# Mutating a nanobody against a DUF910 family protein

The target is a small protein of the DUF910 family. Its binding site combines helical surfaces with an adjoining loop.

Target sequence: MKTLYDVQQLLKRFGIFVYVGKRLWDIELMALELDNLYKAQAIDQKTFLSAKLVLEREHRYEEKRERTKKNIMEDEV

Starting nanobody (VHH) sequence: QVQLVESGGGLVQPGGSLRLSCVASGFSFSTSPGMNLGWFRQAPGKEREGLSLISGDDSGETSYSDSVKGRFTISRDNAKNTVYLQMNSLKPEDTAVYYCVAVRFSGGRNEGYWGQGTQVTVSS

The predicted pose of the binder on its target:
Amino acid sequence: MKTLYDVQQLLKRFGIFVYVGKRLWDIELMALELDNLYKAQAIDQKTFLSAKLVLEREHRYEEKRERTKKNIMEDEV
Amino acid sequence: QVQLVESGGGLVQPGGSLRLSCVASGFSFSTSPGMNLGWFRQAPGKEREGLSLISGDDSGETSYSDSVKGRFTISRDNAKNTVYLQMNSLKPEDTAVYYCVAVRFSGGRNEGYWGQGTQVTVSS
Repeated sequence: MKTLYDVQQLLKRFGIFVYVGKRLWDIELMALELDNLYKAQAIDQKTFLSAKLVLEREHRYEEKRERTKKNIMEDEV
Repeated sequence: QVQLVESGGGLVQPGGSLRLSCVASGFSFSTSPGMNLGWFRQAPGKEREGLSLISGDDSGETSYSDSVKGRFTISRDNAKNTVYLQMNSLKPEDTAVYYCVAVRFSGGRNEGYWGQGTQVTVSS
């Protein structure tokens, strides 16, 4: 499991729909739902930890993007 | 301990309005700016659906799912430690249990809290 899309597909299998219009908050709500699935024993520990690592990474990147947007000095290549 | 208690559910006719409240205890909105607040819903046999979130910080930023955008409004009152969901133009498909949530994402540990839920029924 490597991408946010992979985690979205996992949650979709369980009828969970998280799309509130802000990627940072989508990640936070997905993490909440992932925890619920694990507590309900719907997914095993390996799947849970794999998805959790993806969400942690994506959250960090999205936080940095939000800070960089505030500082404005990007969009160069 | 963090607790979330919803109220304001009930029976309403299509096209009607309803306002849900969620009172938090065990933390203060003012001193927990990393704790974002929001609403989910779930009908029997249907998908669990995220509806809206409001920022825990002073920005007051809000976001909505497409299914409720333009009809539902999230707000909060820090003095009362309460988050609200104003629901307008209600439809039978809005019938569900509505849950208040609080979520903090902190590195390797996510914190999430759910209320007990309040039933909203829109008669067809």

Numbering is sequential along each chain and follows no antibody scheme. All structures and outcomes here come from computation, and none is measured.

In the starting model, binder framework residues Arg48, Gly50 and Tyr64 form backbone hydrogen bonds along the target loop at Gly15, Phe17 and Val20. The binder's CDR2 surrounds target Trp25, while CDR3 lies on the helices around target Glu28, Ala31, Leu32 and His59. Each trial mutates the reference, meaning the best binder so far, and is compared with it.

## Trial 1: p.Gly112Val

Binder Gly112, in CDR3, only grazes target Leu32. Replacing it with valine is predicted to diminish binding, so the starting design remains the reference. The variant cannot be placed reliably on the target, which leaves no contacts to explain the result.

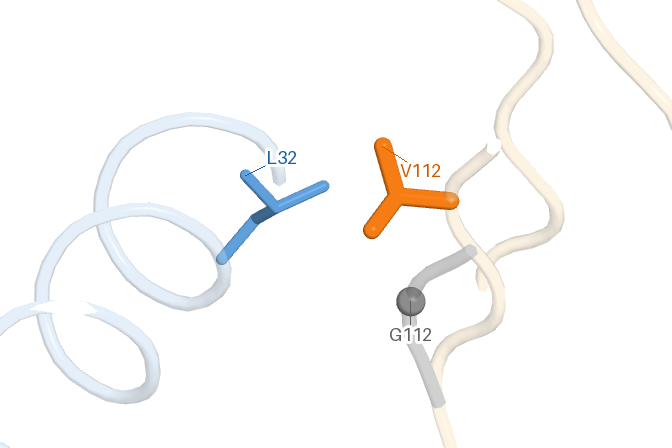
Close-up of p.Gly112Val near target Leu32, with the old side chain gray, the new one orange and target residues blue. Here and below, any dashes link polar atoms that lie close in one sampled model; the text goes by what most predictions agree on, which may be fewer bonds.

## Trial 2: p.Asn110Ile

Binder Asn110, also in CDR3, rests against target Ala31. Isoleucine is predicted to boost binding, and this variant becomes the reference.

Ile110 retains target Ala31 and also reaches Asp35, Phe48 and Lys52. Binder Phe105 trades target Glu28 for Ile27 and Leu55, and the backbone of binder Gly108 gains a hydrogen bond to target Glu56. A hydrocarbon side chain probably suits this partly nonpolar patch better than an amide, which is costly to remove from water.

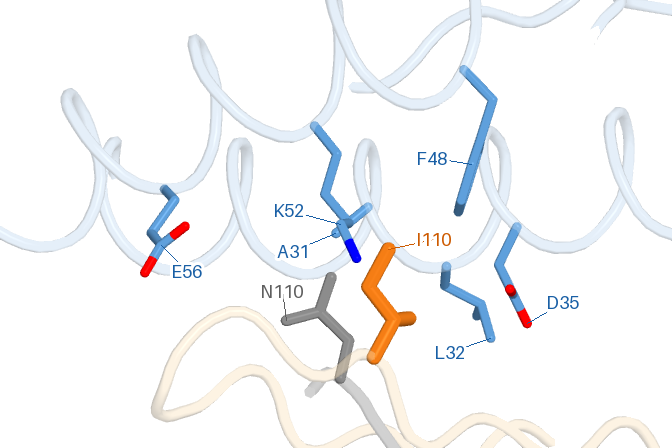
Close-up of p.Asn110Ile with target Ala31, Asp35, Phe48 and Lys52.

## Trial 3: p.Thr62Tyr/p.Ile110Ser/p.Gly112Met/p.Tyr113Phe

In CDR2, Thr62 brushes target Trp25. In CDR3, Ile110 covers the patch around target Ala31, while Gly112 and Tyr113 skim target Leu32. The combination is predicted to be harmful and is discarded.

Ser110 contacts only target Leu32, the other new residues make little or no contact, and binder Asn36 loses its hydrogen bond to target Glu28. Losing the isoleucine packing is a plausible cause, though it is not isolated here.

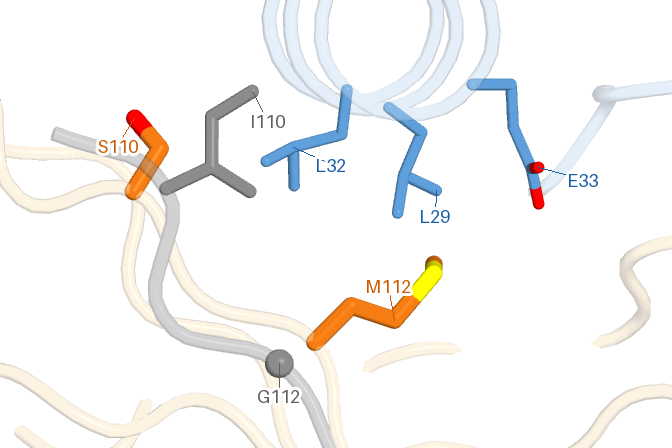
Close-up of p.Ile110Ser/p.Gly112Met with target Leu29, Leu32 and Glu33, the old binder overlaid on the new pose.

## Trial 4: p.Gly108Asn

The backbone of Gly108, in CDR3, hydrogen-bonds to target Lys52 and Glu56. Asparagine here is predicted to diminish binding, and glycine stays.

Asn108 leans on target Glu56 without those hydrogen bonds, and binder Ile110 loses target Asp35 and Phe48. The mutation may shift this stretch of the loop away from its partners.

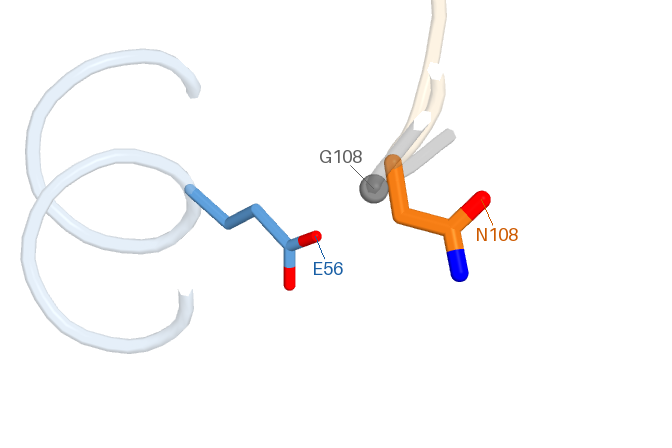
Close-up of p.Gly108Asn beside target Glu56.

## Trial 5: p.Leu53Val/p.Ser55Met/p.Glu61Thr/p.Phe105Arg

CDR2 residues Leu53, Ser55 and Glu61 all contact target Trp25. Leu53 also meets target Leu29, and Glu61 forms a salt bridge with target Lys22. In CDR3, Phe105 lies against target Ile27, Ala31, Leu55, Glu56 and His59. Together the mutations are predicted to diminish binding sharply, and none is kept.

Thr61 lacks the salt bridge, while Val53 and Met55 rearrange the CDR2 packing. Arg105 hydrogen-bonds to target His59 and pairs with target Glu63, but gives up most of the ring's contacts. These polar gains apparently cannot offset losses across both loops.

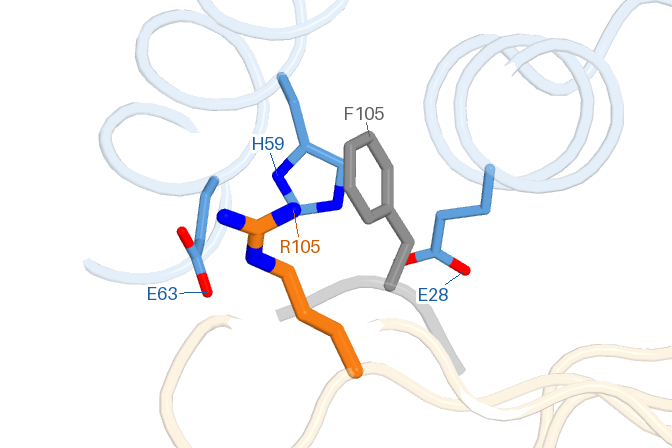
Close-up of p.Phe105Arg with target Glu28, His59 and Glu63, the old binder overlaid on the new pose.

## Trial 6: p.Gly107Asn

Gly107, in CDR3, makes only glancing contact with target Glu56. The mutation is predicted to be harmless but brings no gain, so the reference stands. Asn107 touches that glutamate just as lightly, suggesting a position on the rim of the interface.

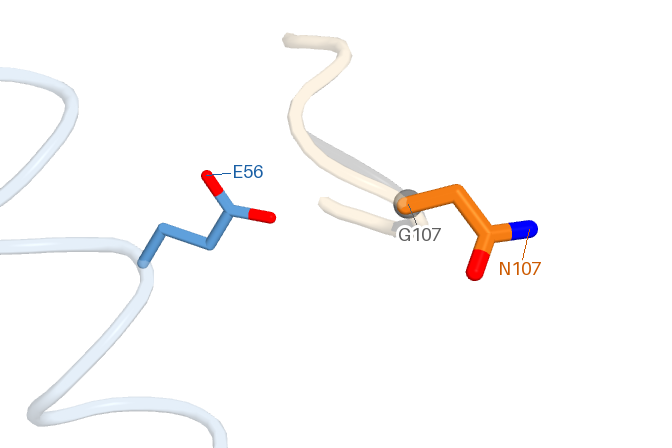
Close-up of p.Gly107Asn near target Glu56.

## Trial 7: p.Asn36Met/p.Glu61Asn/p.Thr62Val/p.Ile110Leu

Binder Asn36, in CDR1, hydrogen-bonds to target Glu28. Glu61 pairs with target Lys22, Thr62 grazes target Trp25, and Ile110 covers the patch around target Ala31. This set is predicted to be very harmful and is dropped.

No dependable model of the complex emerges. Removing polar partners while reshaping position 110 could be responsible, but there are no contacts to confirm it.

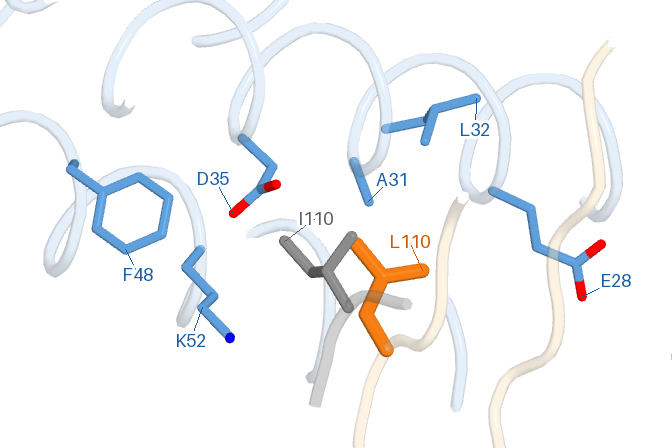
Close-up of p.Ile110Leu with target Ala31, Asp35, Phe48 and Lys52.

## Trial 8: p.Gly56Leu/p.Phe105Trp/p.Ile110Val

Gly56, in CDR2, has no stable target contact. Binder Phe105 spans the target helices bearing Ala31 and His59, while Ile110 meets target Ala31, Asp35, Phe48 and Lys52. The combination is predicted to be helpful and becomes the reference.

Trp105 lies against target Glu28, Ala31, Glu56 and His59 and hydrogen-bonds to the histidine. Val110 covers target Ala31 and Leu32, and Leu56 remains off the interface. Tryptophan offers a broad aromatic face and a hydrogen-bond donor, an attractive explanation, although the gain belongs to the set as a whole.

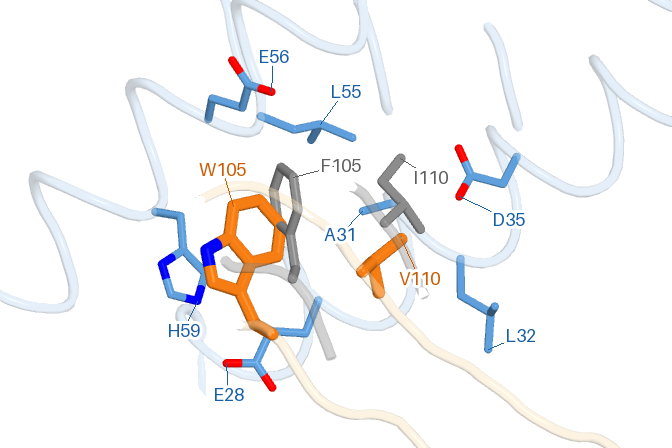
Close-up of p.Phe105Trp/p.Ile110Val with target Glu28, Ala31, Leu32, Glu56 and His59.

## Trial 9: p.Leu53Phe

Binder Leu53 sits against target Trp25 and Leu29. Phenylalanine is predicted to leave binding about the same, so leucine stays. The ring keeps these partners and adds target Val20, showing that extra contact need not improve a prediction.

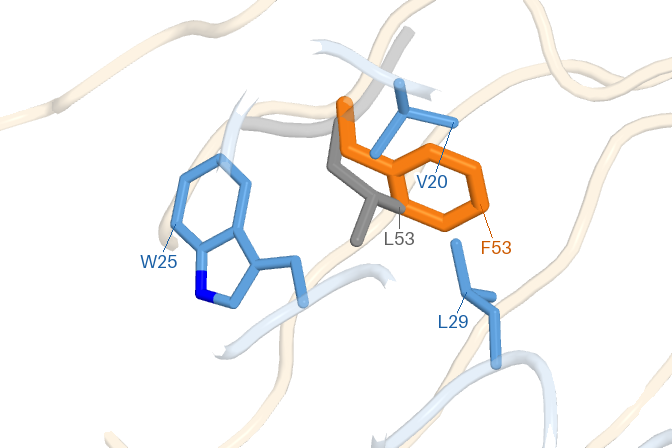
Close-up of p.Leu53Phe with target Val20, Trp25 and Leu29.

## Trial 10: p.Arg109Lys

Arg109, in CDR3, makes no lasting contact with the target. The exchange is predicted to be harmless, and the reference is unchanged. Lys109 likewise finds no partner and preserves the positive charge, which probably explains the neutral result.

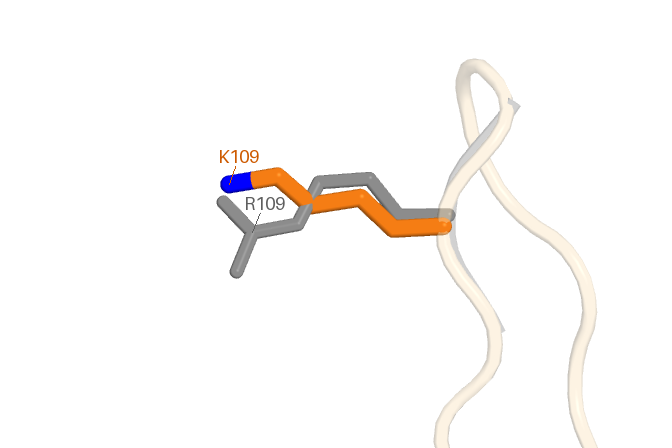
Close-up of p.Arg109Lys, with no target residue near enough to draw.

## Trial 11: p.Gly108Arg

In the present reference, binder Gly108 only brushes target Lys52 and Glu56. Arginine is predicted to have little effect on binding and is not adopted.

The Arg108 backbone hydrogen-bonds to target Lys52. Unlike in trial 4, the glycine has no hydrogen bonds to the target to lose, which may explain the tolerance, though the replacement also differs.

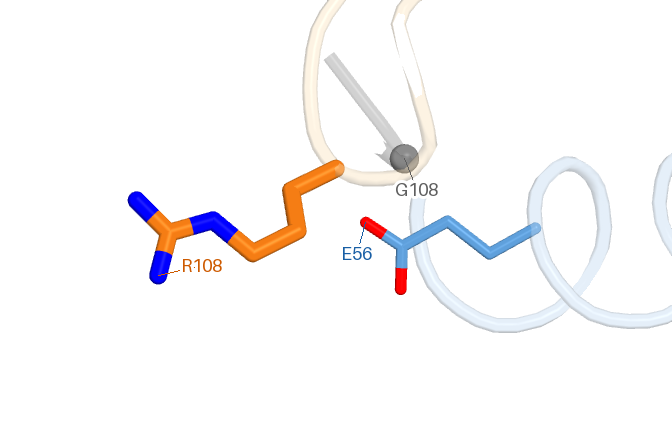
Close-up of p.Gly108Arg near target Glu56.

## Trial 12: p.Ser55Met/p.Val103Leu/p.Gly108Gln/p.Gly112Asn

Binder Ser55 contacts target Trp25, and Val103 in CDR3 rests on target Glu28, Leu29 and Leu32. The glycines touch the target helices only lightly. These mutations are predicted to diminish binding greatly and are discarded.

Met55, Gln108 and Asn112 each find a partner, but Leu103 makes only faint contact. Binder Arg48 also loses its backbone hydrogen bond to target Gly15. The added bulk may disturb how the whole nanobody sits.

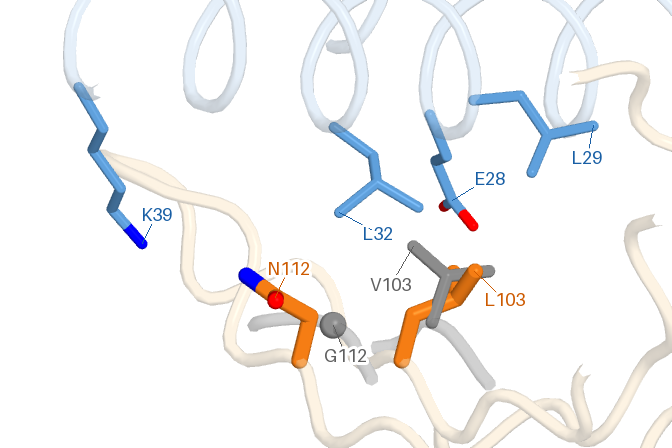
Close-up of p.Val103Leu/p.Gly112Asn with target Glu28, Leu29, Leu32 and Lys39.

## Trial 13: p.Thr31Ser/p.Leu56Gly/p.Ser106Arg/p.Val110Asn

Binder Thr31 (CDR1), Leu56 (CDR2) and Ser106 (CDR3) lack consistent target contacts, whereas Val110 covers target Ala31 and Leu32. The set is predicted to be harmful, so the reference holds.

Asn110 keeps only target Ala31, and the other mutated positions stay out of contact. This fits a preference for a nonpolar residue at 110, although indirect effects of the accompanying mutations remain possible.

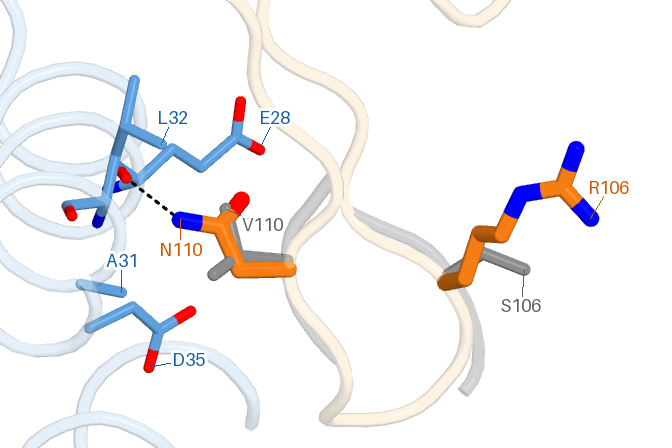
Close-up of p.Val110Asn/p.Ser106Arg with target Glu28, Ala31, Leu32 and Asp35.

## Trial 14: p.Trp105Val/p.Val110Trp/p.Gly112Tyr

Binder Trp105 bridges the helices and hydrogen-bonds to target His59. Val110 contacts target Ala31 and Leu32, and Gly112 skims the latter. The variant is predicted to be very harmful and is set aside.

Val105 keeps only target Glu28 and His59, without the hydrogen bond. Trp110 takes over much of the vacated surface, and Tyr112 covers target Ala31, Leu32 and Asp35. Aromatic bulk elsewhere in the loop seems unable to replace the original arrangement.

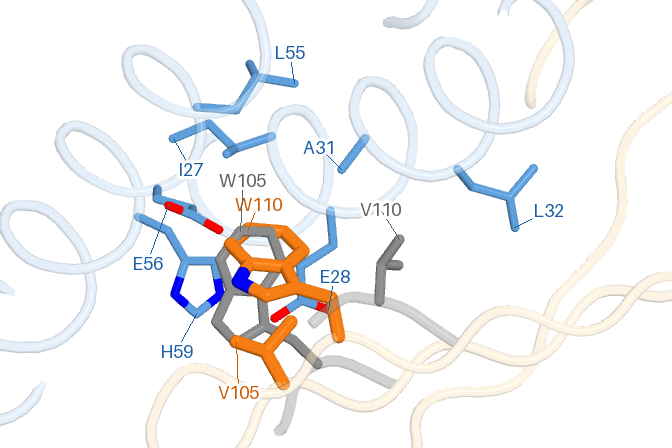
Close-up of p.Trp105Val/p.Val110Trp with target Glu28, Ala31, Leu55, Glu56 and His59.

## Trial 15: p.Asn36Val/p.Leu53Phe/p.Val103Ser/p.Val110Ile

Binder Asn36 touches target Trp25 and hydrogen-bonds to target Glu28, while Leu53 meets target Trp25 and Leu29. Val103 rests on target Glu28, Leu29 and Leu32, and Val110 on target Ala31 and Leu32. Together the mutations are predicted to boost binding, and all enter the reference.

Val36 keeps target Trp25 without the hydrogen bond, Phe53 adds target Val20, and Ile110 adds target Glu28. Ser103 makes only slight contact, and binder Glu47 gains a salt bridge to target Lys12. Since p.Leu53Phe alone is neutral in trial 9, the gain probably requires at least one companion mutation.

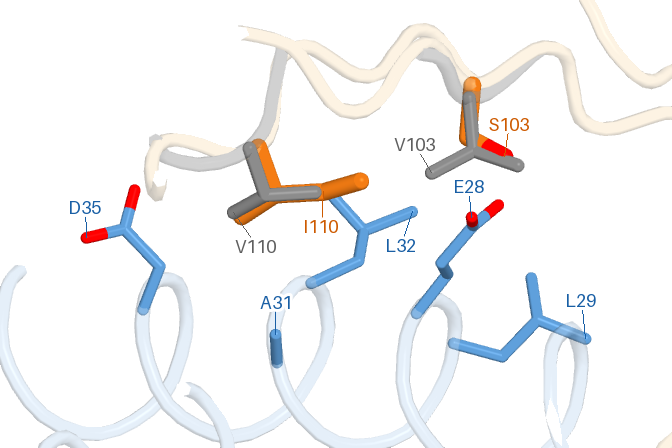
Close-up of p.Val103Ser/p.Val110Ile with target Glu28, Leu29, Ala31 and Leu32.

## Trial 16: p.Trp105Tyr

Binder Trp105 contacts target Glu28, Ala31, Glu56 and His59, with a hydrogen bond to the last. Tyrosine is predicted to diminish binding sharply, and tryptophan stays.

Tyr105 reaches only target His59 and Glu63, and the binder framework loses contacts with target Lys12, Phe17 and Val18. Aromatic character alone appears insufficient, perhaps because the tyrosine does not bridge the helices.

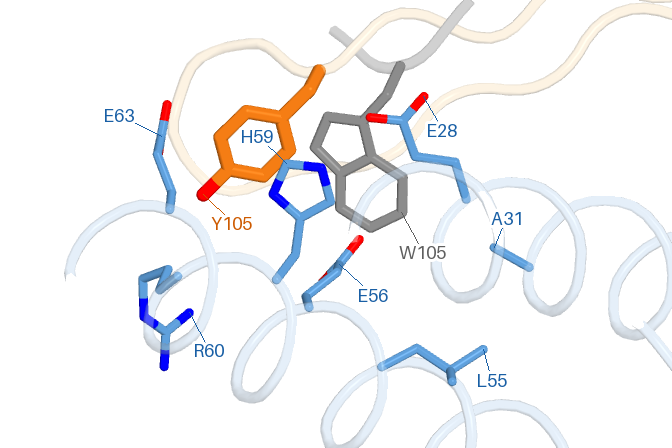
Close-up of p.Trp105Tyr with target Glu28, Ala31, His59 and Glu63.

## Trial 17: p.Ile54Phe/p.Ser55Phe/p.Ile110Phe

In CDR2, Ile54 grazes target Trp25 and Ser55 lies against it. Binder Ile110 contacts target Glu28, Ala31 and Leu32. The phenylalanines are predicted to be very harmful and are not kept. The binder's position becomes uncertain, so crowding by the large rings is only a conjecture.

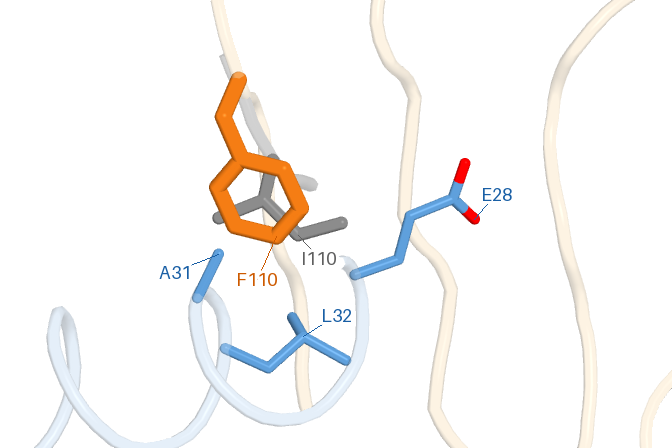
Close-up of p.Ile110Phe with target Glu28, Ala31 and Leu32.

## Trial 18: p.Phe53Leu

Binder Phe53 nestles against target Val20, Trp25 and Leu29. Returning to leucine is predicted to diminish binding greatly, so phenylalanine remains.

Leu53 touches the same residues, so its own contacts do not explain the drop. Elsewhere, binder Glu47 loses its salt bridge to target Lys12, and binder Ser63 loses target Gly21. The contrast with trial 9 suggests that the ring matters once binder positions 36, 103 and 110 have changed.

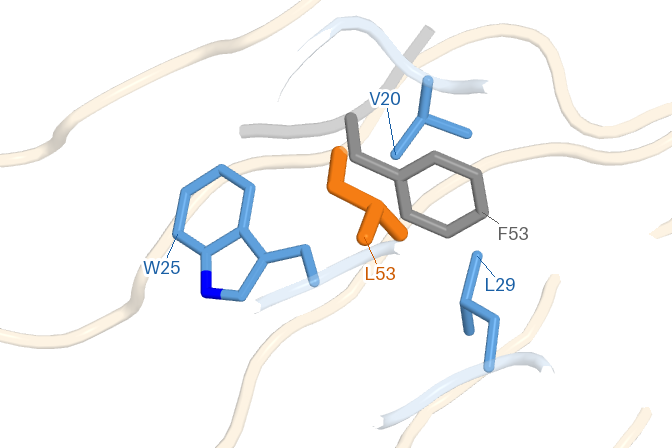
Close-up of p.Phe53Leu with target Val20, Trp25 and Leu29.

## Trial 19: p.Trp105Met

Binder Trp105 stretches from target Glu28 and Ala31 to Glu56 and His59. Methionine is predicted to be very harmful and is rejected.

Met105 retains only target His59, without a hydrogen bond, and the framework loses contacts as in trial 16. A flexible hydrophobic chain seems a poor substitute for the broad, rigid indole.

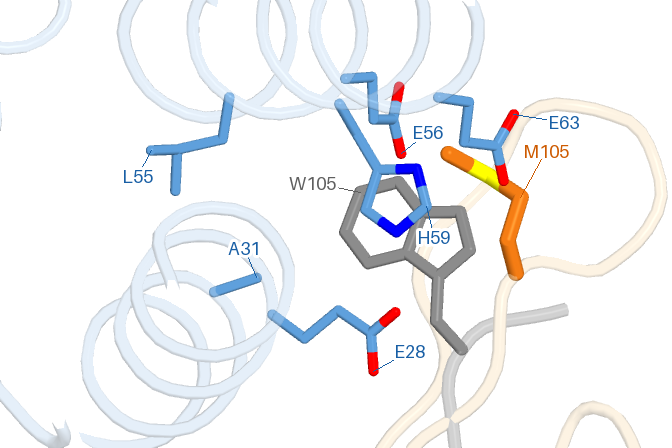
Close-up of p.Trp105Met with target Glu28, Ala31, Glu56 and His59.

## The resulting design

The best design is the reference from trial 15, which is predicted to bind far better than the starting nanobody. It carries p.Asn36Val/p.Leu53Phe/p.Gly56Leu/p.Val103Ser/p.Phe105Trp/p.Asn110Ile, and its interface is modelled with confidence.

Final sequence: QVQLVESGGGLVQPGGSLRLSCVASGFSFSTSPGMVLGWFRQAPGKEREGLSFISLDDSGETSYSDSVKGRFTISRDNAKNTVYLQMNSLKPEDTAVYYCVASRWSGGRIEGYWGQGTQVTVSS

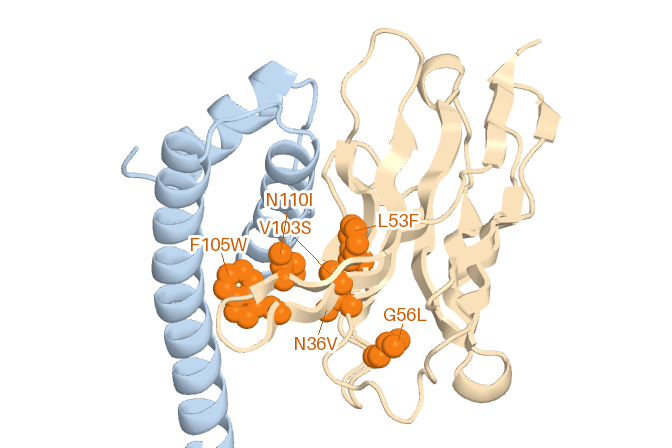
The final complex, with the target pale blue, the binder pale orange and side chains that differ from the start as orange spheres.

## What this target wants from a binder

On the helices, the predictions favor tryptophan at binder position 105, reaching from target Ala31 to a hydrogen bond with target His59. At binder position 110 they favor a branched hydrophobic residue, isoleucine or valine, over target Ala31. Against target Val20, Trp25 and Leu29 they favor binder Phe53, at least alongside Val36, Ser103 and Ile110.

The favored model also preserves the backbone hydrogen bonds from binder Arg48, Gly50 and Tyr64 to the target loop, and the aromatic packing of binder Phe40 and Trp114. Binder Glu47, Arg48 and Glu61 form salt bridges with target Lys12, Glu33 and Lys22, respectively. None of these binder residues is tested alone.

The predictions disfavor tyrosine or methionine at binder position 105, valine at 112 and asparagine at 108. They also disfavor combinations that put arginine or valine at 105, polar or aromatic residues at 110, or bulk at 55. Single mutations at the peripheral positions 107 and 109 make little predicted difference.